# Reading a nanobody interface with a tRNA deaminase

Our target is tRNA-specific adenosine deaminase from Alphaproteobacteria, and our binder is a nanobody. All structures and outcomes here are model predictions, untested by experiment.

Target sequence: MTAPSFMDLALKAAEMAGKSGEVPIGCVIVLNNEVVATAGNRTLTDRDPTAHAEILAIRQATSAVGSERLIDCDLYVTLEPCTMCAGAISLARIRRLYYGAADPKGGAVESGVRFFASKTCHHVPEVYSAVGETEAATLLRDFFKARR

Starting nanobody: DVQLVESGGGLVQAGGSLRVSCAASGRTHILITFGWFRQAPGKEREFVAAILPVFDLTYYADSVKGRFTISRDSAKNTVYLQMNSLKPEDTAVYYCAAAKYWNVDNGLRPSSFHYWGQGTQVTVSS

Backbone model:
């Protein structure tokens, strides 16, 4: 068996969030080829509107590495970050952002406000979109279809 | 900052079943991997099973595959090892372990785990 890619791991975390009734969004953070944080969306479970996969993963990673700055870390998330999460990614000094599906309604990287182009954004990660896009989009579509 | 406490060890006859538990406390939200290792007298500690719960990924040593099942109850911060069809060769001290990092290539080695329990004895009589 071959090891899954980092986006495949984020997709598995997203799938597990979906099975728990959460919007199926997953995130992993990687440092030196090691996973240092994993999270799925938990807004309903934790009764916390800010408990997005990216926020939870950033908090886990900073605790695990012992630093508020994740300078050499890469963040993989299955859905385009919203404004809040894009801001958190910038504050954490994430080196690279990989995201799967675009989010025209709530995304803030290539959609919406395009936070990293803002004058108040002082750290901009390298951005790679459409990583595992088909799988990420299918997971979200199937989740919302099943809840109709 | 993280403590692991095993329980559920004991004496069981060959062919029997036993379930050991590992309760995690402290800063458990930083943990990515949980594992079970075992050490028989005069032997080195060996890998038994591991789980990465956020991914629902599990791994087993060849010697226990099909007989042992690792699982986790996130509500209780507890990892379980269900051991069925036990053999005298399974006699060992079983150690719970946890890791805050996971390397996809070598993350199942003992050196890759950061926290360890004190161990629980499992004895399988013939």
């Amino acid at each position: 068996m071959t090891a899954p890619s980092f986006m495949d791991l984020a997709l598995k975390a997203a799938e597990m969030a979906g099975k728990s009734g959460e919007v199926p969004i997953g995130c992993v953070i990687v440092l030196n080829n090691e996973v240092v944080a994993t999270a799925g969306n938990r807004t309903l479970t934790d009764r916390d509107p800010t408990a997005h996969a990216e926020i939870l993963a950033i908090r886990q990673a900073t605790s695990a590495v012992g630093s508020e700055r994740l300078i050499d870390c890469d963040l993989y998330v299955t859905l385009e970050p919203c404004t809040m999460c894009a801001g958190a990614i910038s504050l954490a000094r994430i080196r690279r952002l990989y995201y799967g599906a675009a989010d025209p309604k709530g995304g803030a990287v290539e959609s919406g406000v395009r936070f990293f182009a803002s004058k108040t954004c002082h750290h901009v990660p390298e951005v790679y979109s459409a990583v595992g896009e088909t799988e990420a989009a299918t997971l979200l579509r199937d989740f919302f279809k099943a809840r109709r | 900052d993280v403590q692991l406490v095993e329980s559920g060890g004991g004496l069981v006859q060959a062919g029997g079943s036993l379930r050991v538990s590992c309760a995690a406390s402290g800063r458990t939200h930083i943990l990515i991997t949980f594992g079970w290792f075992r050490q028989a007298p005069g032997k080195e500690r060996e890998f038994v099973a591991a789980i990465l719960p956020v991914f629902d990924l599990t791994y087993y040593a060849d010697s226990v595959k099909g007989r042992f099942t690792i699982s986790r109850d996130s509500a209780k911060n507890t990892v379980y090892l269900q051991m069925n069809s036990l053999k005298p060769e399974d006699t060992a001290v079983y150690y719970c372990a946890a890791a805050k990092y996971w390397n996809v290539d070598n993350g199942l080695r003992p050196s890759s785990f950061h926290y360890w329990g004190q161990g629980t004895q499992v004895t399988v009589s013939s």

Numbering runs sequentially along each chain, without an antibody scheme. The nanobody straddles a target strand, Glu34 to Thr38, and two neighboring helices. CDR1 reaches the helix bearing Ser63, CDR2 meets the helix bearing Lys12, and CDR3 hydrogen-bonds to the strand's backbone. Every edit is to the binder, and each variant is built on and compared with the current lead, initially this design.

## 1. Leu57Val and Asp105Tyr

Leu57 in CDR2 packs against target Lys12, while Asp105 in CDR3 grazes target Asn33. Assuming the binder acquires both edits, the complex is predicted to be far less stable. No reliable pose emerges. Shorter valine may fall short of the lysine, though tyrosine could also be responsible.

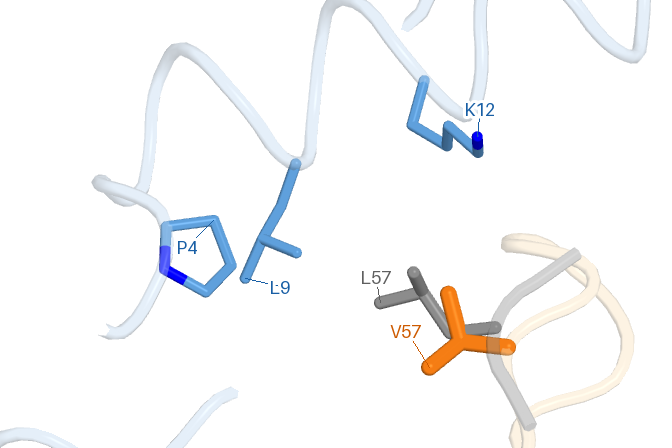
Leu57Val near target Leu9 and Lys12, with the old side chain gray, the new one orange and target residues blue. Throughout, dashed lines are the polar contacts of just the one model drawn; the discussion ignores those that don't recur across predictions.

## 2. His29Leu, Ile32Thr and Phe55Met

In CDR1, His29's backbone hydrogen-bonds to target Gln60, and Ile32 covers target Val35 to Thr38. Phe55 in CDR2 nestles among target Leu9, Lys12, Ala13, Val28 and Thr38. This variant should bind much less tightly than the current lead. Its placement is uncertain; a polar threonine and the loss of the ring plausibly weaken two largely hydrophobic contacts.

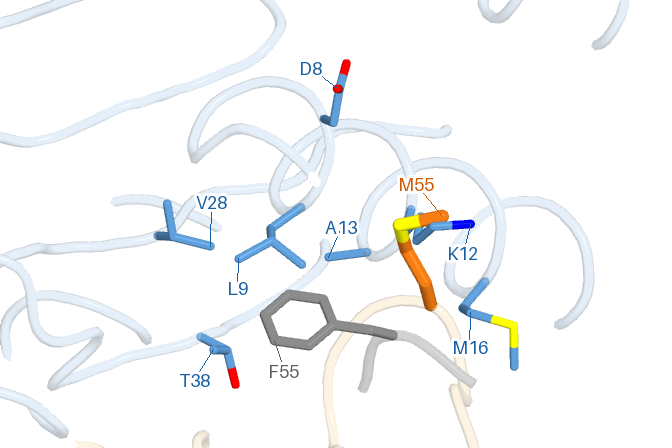
Phe55Met, overlaid on the earlier pose, near target Leu9, Lys12 and Val28.

## 3. Leu31Met and Asp105Ala

Leu31 in CDR1 only brushes target Gln60, as Asp105 does target Asn33. Predicted affinity drops sharply, and the model cannot place the binder confidently. Such marginal contacts do not explain the loss.

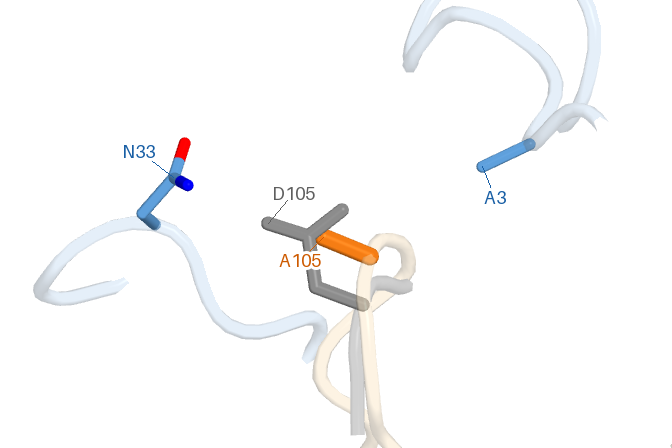
Asp105Ala near target Ala3 and Asn33.

## 4. Asp56Gly

Asp56 in CDR2 rests against target Met16. With this edit, the modelled hold on the target tightens greatly, and the variant becomes the current lead.

Glycine scarcely reaches Met16. Binder Val54 gains target Ala39, while binder Tyr101 loses target Glu34. Removing a charge from beside a nonpolar side chain may help, as may glycine's freedom to adopt unusual backbone angles.

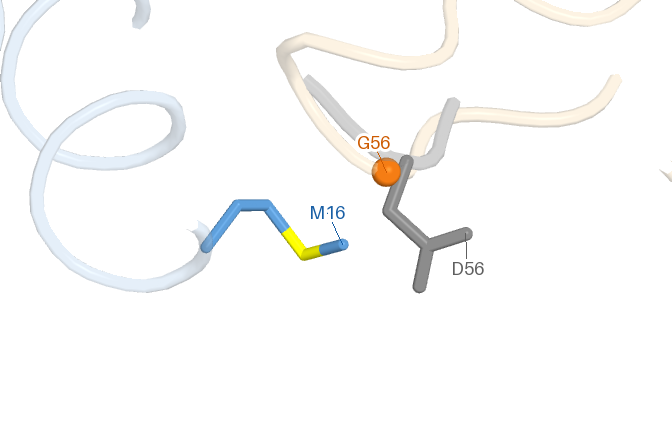
Asp56Gly beside target Met16.

## 5. Ile32Asp and Tyr101Pro

Ile32 lies across the target strand. Tyr101 in CDR3 contacts target Val36 and Ala64, hydrogen-bonding to the latter's backbone. The variant is expected to bind far worse, and has no dependable pose. Aspartate would put a charge against valines, and proline could distort CDR3.

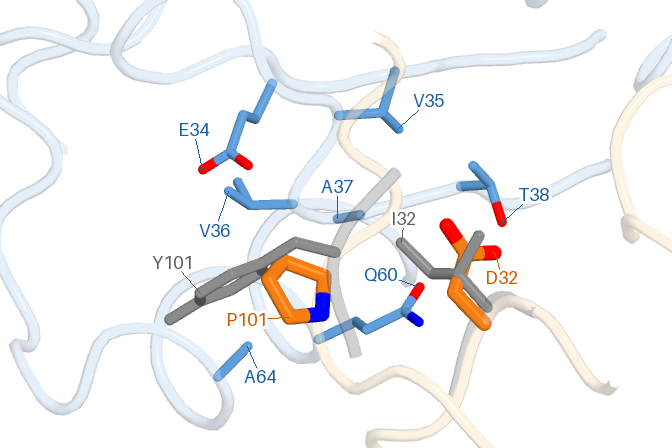
Tyr101Pro and Ile32Asp, overlaid on the earlier pose, near target Val35, Val36 and Ala64.

## 6. Ile32Trp, Gly56Met and Trp102Tyr

Ile32 covers the strand, and Gly56 skims target Met16. Trp102 in CDR3 leans on target Val35 and shares a backbone hydrogen bond with it. With all three edits, the computed complex is far less stable, its arrangement unresolved. Added bulk at 32 or 56 may crowd the interface.

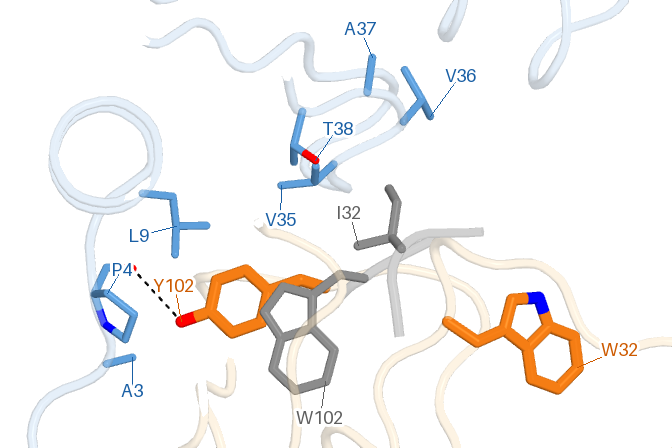
Trp102Tyr and Ile32Trp near target Leu9 and Val35 to Thr38.

## 7. Gly56Lys, Leu57Gly and Tyr101Arg

The original residues meet target Met16, Lys12, and Val36 with Ala64, respectively. This variant should bind much more weakly than the current lead. No convincing pose appears. Lysine restores a charge beside Met16 and glycine removes the side chain touching Lys12, but neither effect is isolated.

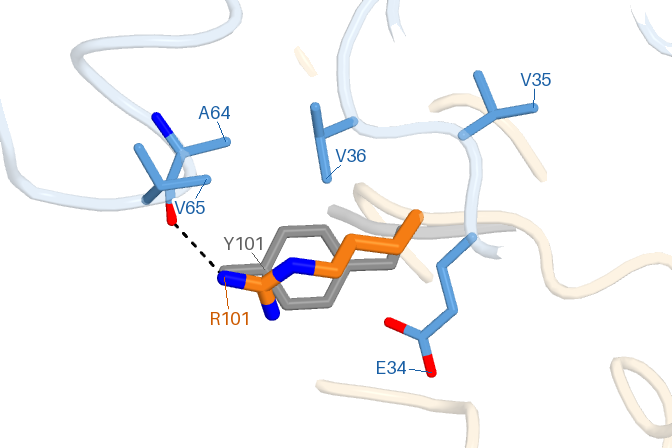
Tyr101Arg near target Glu34, Val36 and Ala64.

## 8. Pro53Ala, Val54Leu and Lys100Tyr

In CDR2, Pro53 grazes target Met16, and Val54 contacts target Ala13, Thr38 and Ala39. Lys100 in CDR3 lightly touches target Val35, Val36 and Ala64. Predicted affinity falls steeply, leaving no trustworthy pose. Proline may have been shaping the loop, or leucine may be too large.

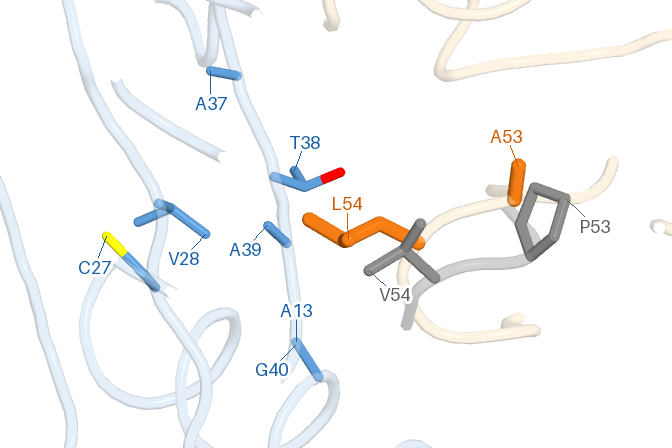
Val54Leu and Pro53Ala, overlaid on the earlier pose, near target Ala13, Thr38 and Ala39.

## 9. Val54Ala and Trp102Phe

Val54 sits against target Ala13, Thr38 and Ala39, and Trp102 against target Val35. With these edits, the predicted hold tightens, and both carry forward.

Ala54 keeps only Thr38. Phe102 preserves the backbone bond to Val35 without packing on it, and binder Tyr101 regains target Glu34. Smaller side chains may let the loops settle, although the contacts offer no clear explanation.

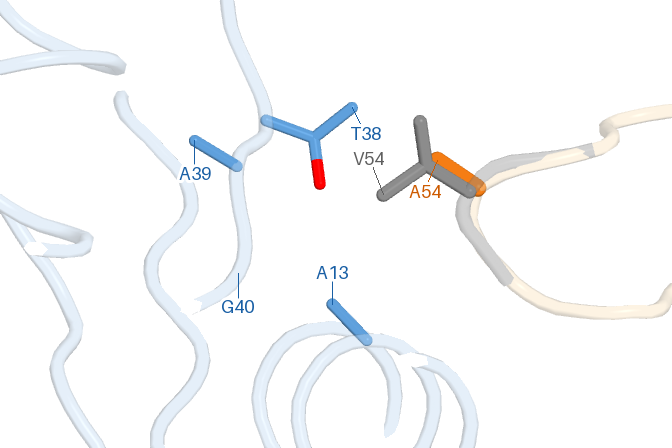
Val54Ala near target Ala13, Thr38 and Ala39.

## 10. Leu31Asp and Tyr101Arg

Leu31 has no consistent target contact. Tyr101 touches target Glu34 and Val36 and bonds to the backbone of target Ala64. The variant is predicted to bind far worse, with no settled pose. Leu31 might support CDR1's shape, but the edits cannot be separated here.

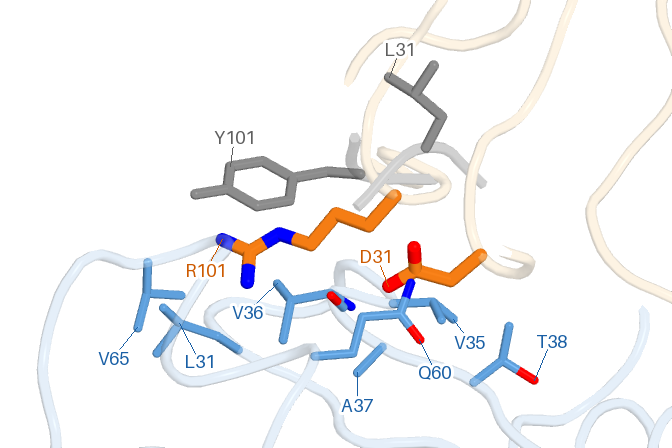
Tyr101Arg and Leu31Asp, overlaid on the earlier pose, near target Val36, Gln60 and Val65.

## 11. Ile32Tyr and Gly56Phe

Ile32 packs on target Val35 to Ala37, and Gly56 just reaches target Met16. Assuming both become aromatic, the modelled complex is much less stable. The pose is again doubtful, perhaps because one or both sites lack room for a ring.

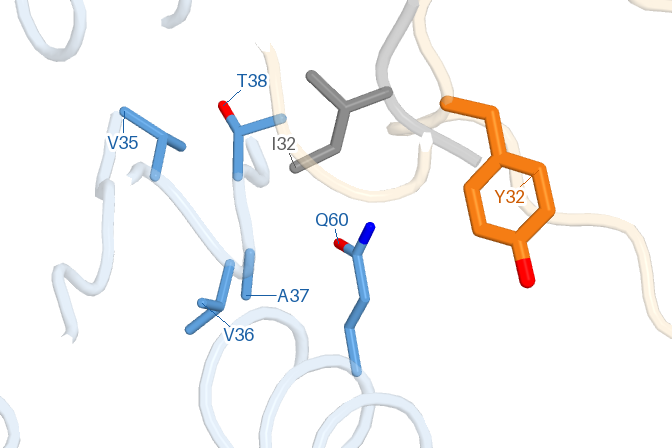
Ile32Tyr, overlaid on the earlier pose, near target Val35 to Thr38.

## 12. Lys100Arg, Tyr101Arg and Val104Pro

Lys100 and Tyr101 both hydrogen-bond to target Ala64's backbone, and Tyr101 also contacts target Glu34 and Val36. Val104, further along CDR3, touches target Ala3 and Phe6. This variant should bind more tightly than the current lead, and replaces it.

Arg101 keeps the packing and forms a salt bridge with Glu34, while Arg100 only brushes the strand. Pro104 meets target Pro4 and Phe6, and binder Phe102 reaches target Leu9. Charge pairing and a stiffer loop may outweigh the lost hydrogen bonds to Ala64 and, from binder His29, to target Gln60. Tyr101Arg also appears in variants 7 and 10, so its company evidently matters.

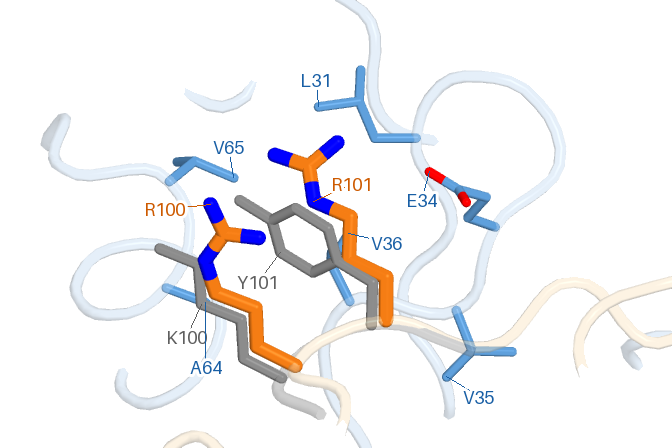
Tyr101Arg and Lys100Arg near target Glu34, Val36 and Ala64.

## 13. Gly56Val and Pro104Ile

Gly56 skims target Met16, and Pro104 rests on target Pro4 and Phe6. Predicted affinity goes down sharply.

Yet Val56 packs on Met16, Ile104 spans target Ala3 to Phe6, and binder Asn103 gains target Glu34. Meanwhile, binder Phe102 loses target Leu9, and binder Arg27 loses its hydrogen bond to target Ser63. The larger side chains may gain local contact by displacing the loops.

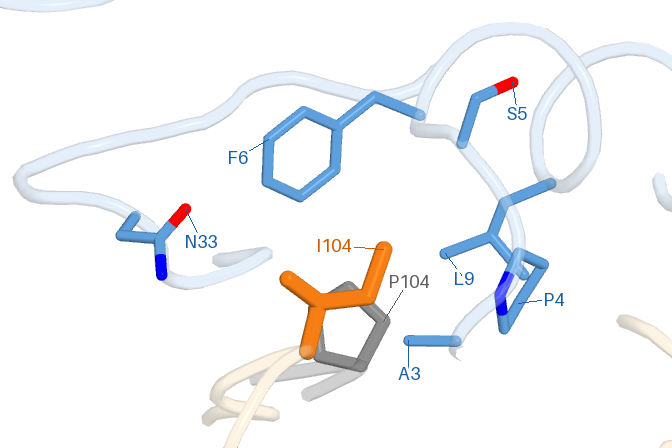
Pro104Ile near target Ala3, Pro4 and Phe6.

## 14. Phe55Trp and Leu57Phe

Phe55 occupies its pocket between the target's helix and strands, and Leu57 lies against target Lys12. With both enlarged, the computed hold loosens greatly.

Trp55 hydrogen-bonds to target Leu9's backbone and reaches target Val35, but loses target Val28. Phe57 keeps Lys12 and adds Leu9. The bigger rings may seat less deeply.

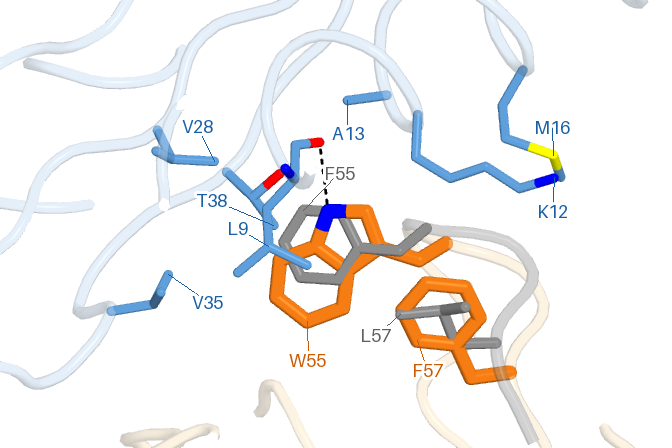
Phe55Trp and Leu57Phe near target Leu9, Lys12 and Val28.

## 15. Ile30Asn and Asp105Val

Ile30 in CDR1 grazes target Ser63, and Asp105 now hydrogen-bonds to target Asn33. The variant is expected to bind better, and becomes the current lead.

Asn30 hydrogen-bonds to Ser63 as binder Arg27 lets go of it. Val105 gives up Asn33 and barely reaches target Ala3. An amide plausibly suits serine better than a hydrocarbon does, though either edit could supply the gain.

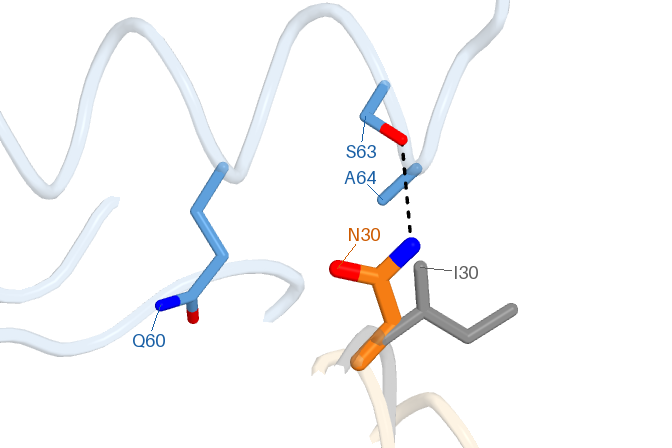
Ile30Asn near target Gln60, Ser63 and Ala64.

## The resulting design

Variant 15 is the best overall, with a confidently modelled interface and far better predicted binding than the start. It carries Ile30Asn, Val54Ala, Asp56Gly, Lys100Arg, Tyr101Arg, Trp102Phe, Val104Pro and Asp105Val.

Final nanobody: DVQLVESGGGLVQAGGSLRVSCAASGRTHNLITFGWFRQAPGKEREFVAAILPAFGLTYYADSVKGRFTISRDSAKNTVYLQMNSLKPEDTAVYYCAAARRFNPVNGLRPSSFHYWGQGTQVTVSS

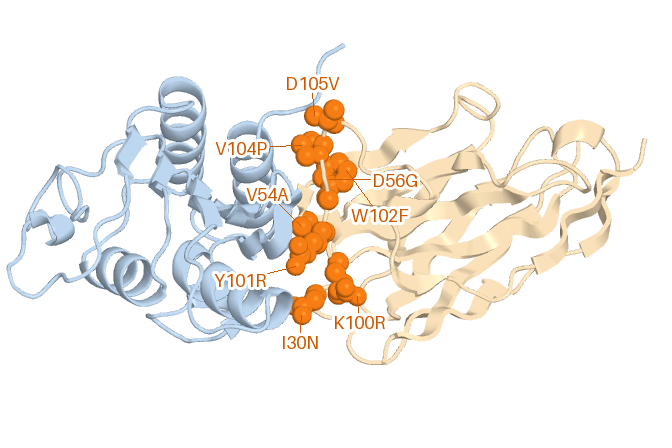
The final complex, with the target pale blue, the binder pale orange and side chains that differ from the start as orange spheres.

## What this target wants

The predictions favor a closely fitted, hydrophobic center: binder Phe55 in the pocket around target Leu9 and Val28, Ile32 on target Val35 and Val36, and Leu57 against target Lys12. In CDR3, they favor Phe102 touching target Leu9 and pairing backbones with target Val35, plus a compact proline at 104 against target Pro4 and Phe6. Polar partners suit the edges, with binder Arg101 meeting target Glu34 and binder Asn30 meeting target Ser63.

CDR2 fares best with small residues at 54 and 56. Avoid charge or bulk at 32 and 56, larger rings at 55 and 57, and adding contacts for their own sake. Only Asp56Gly is tested alone, so the other preferences are inferences from combined edits.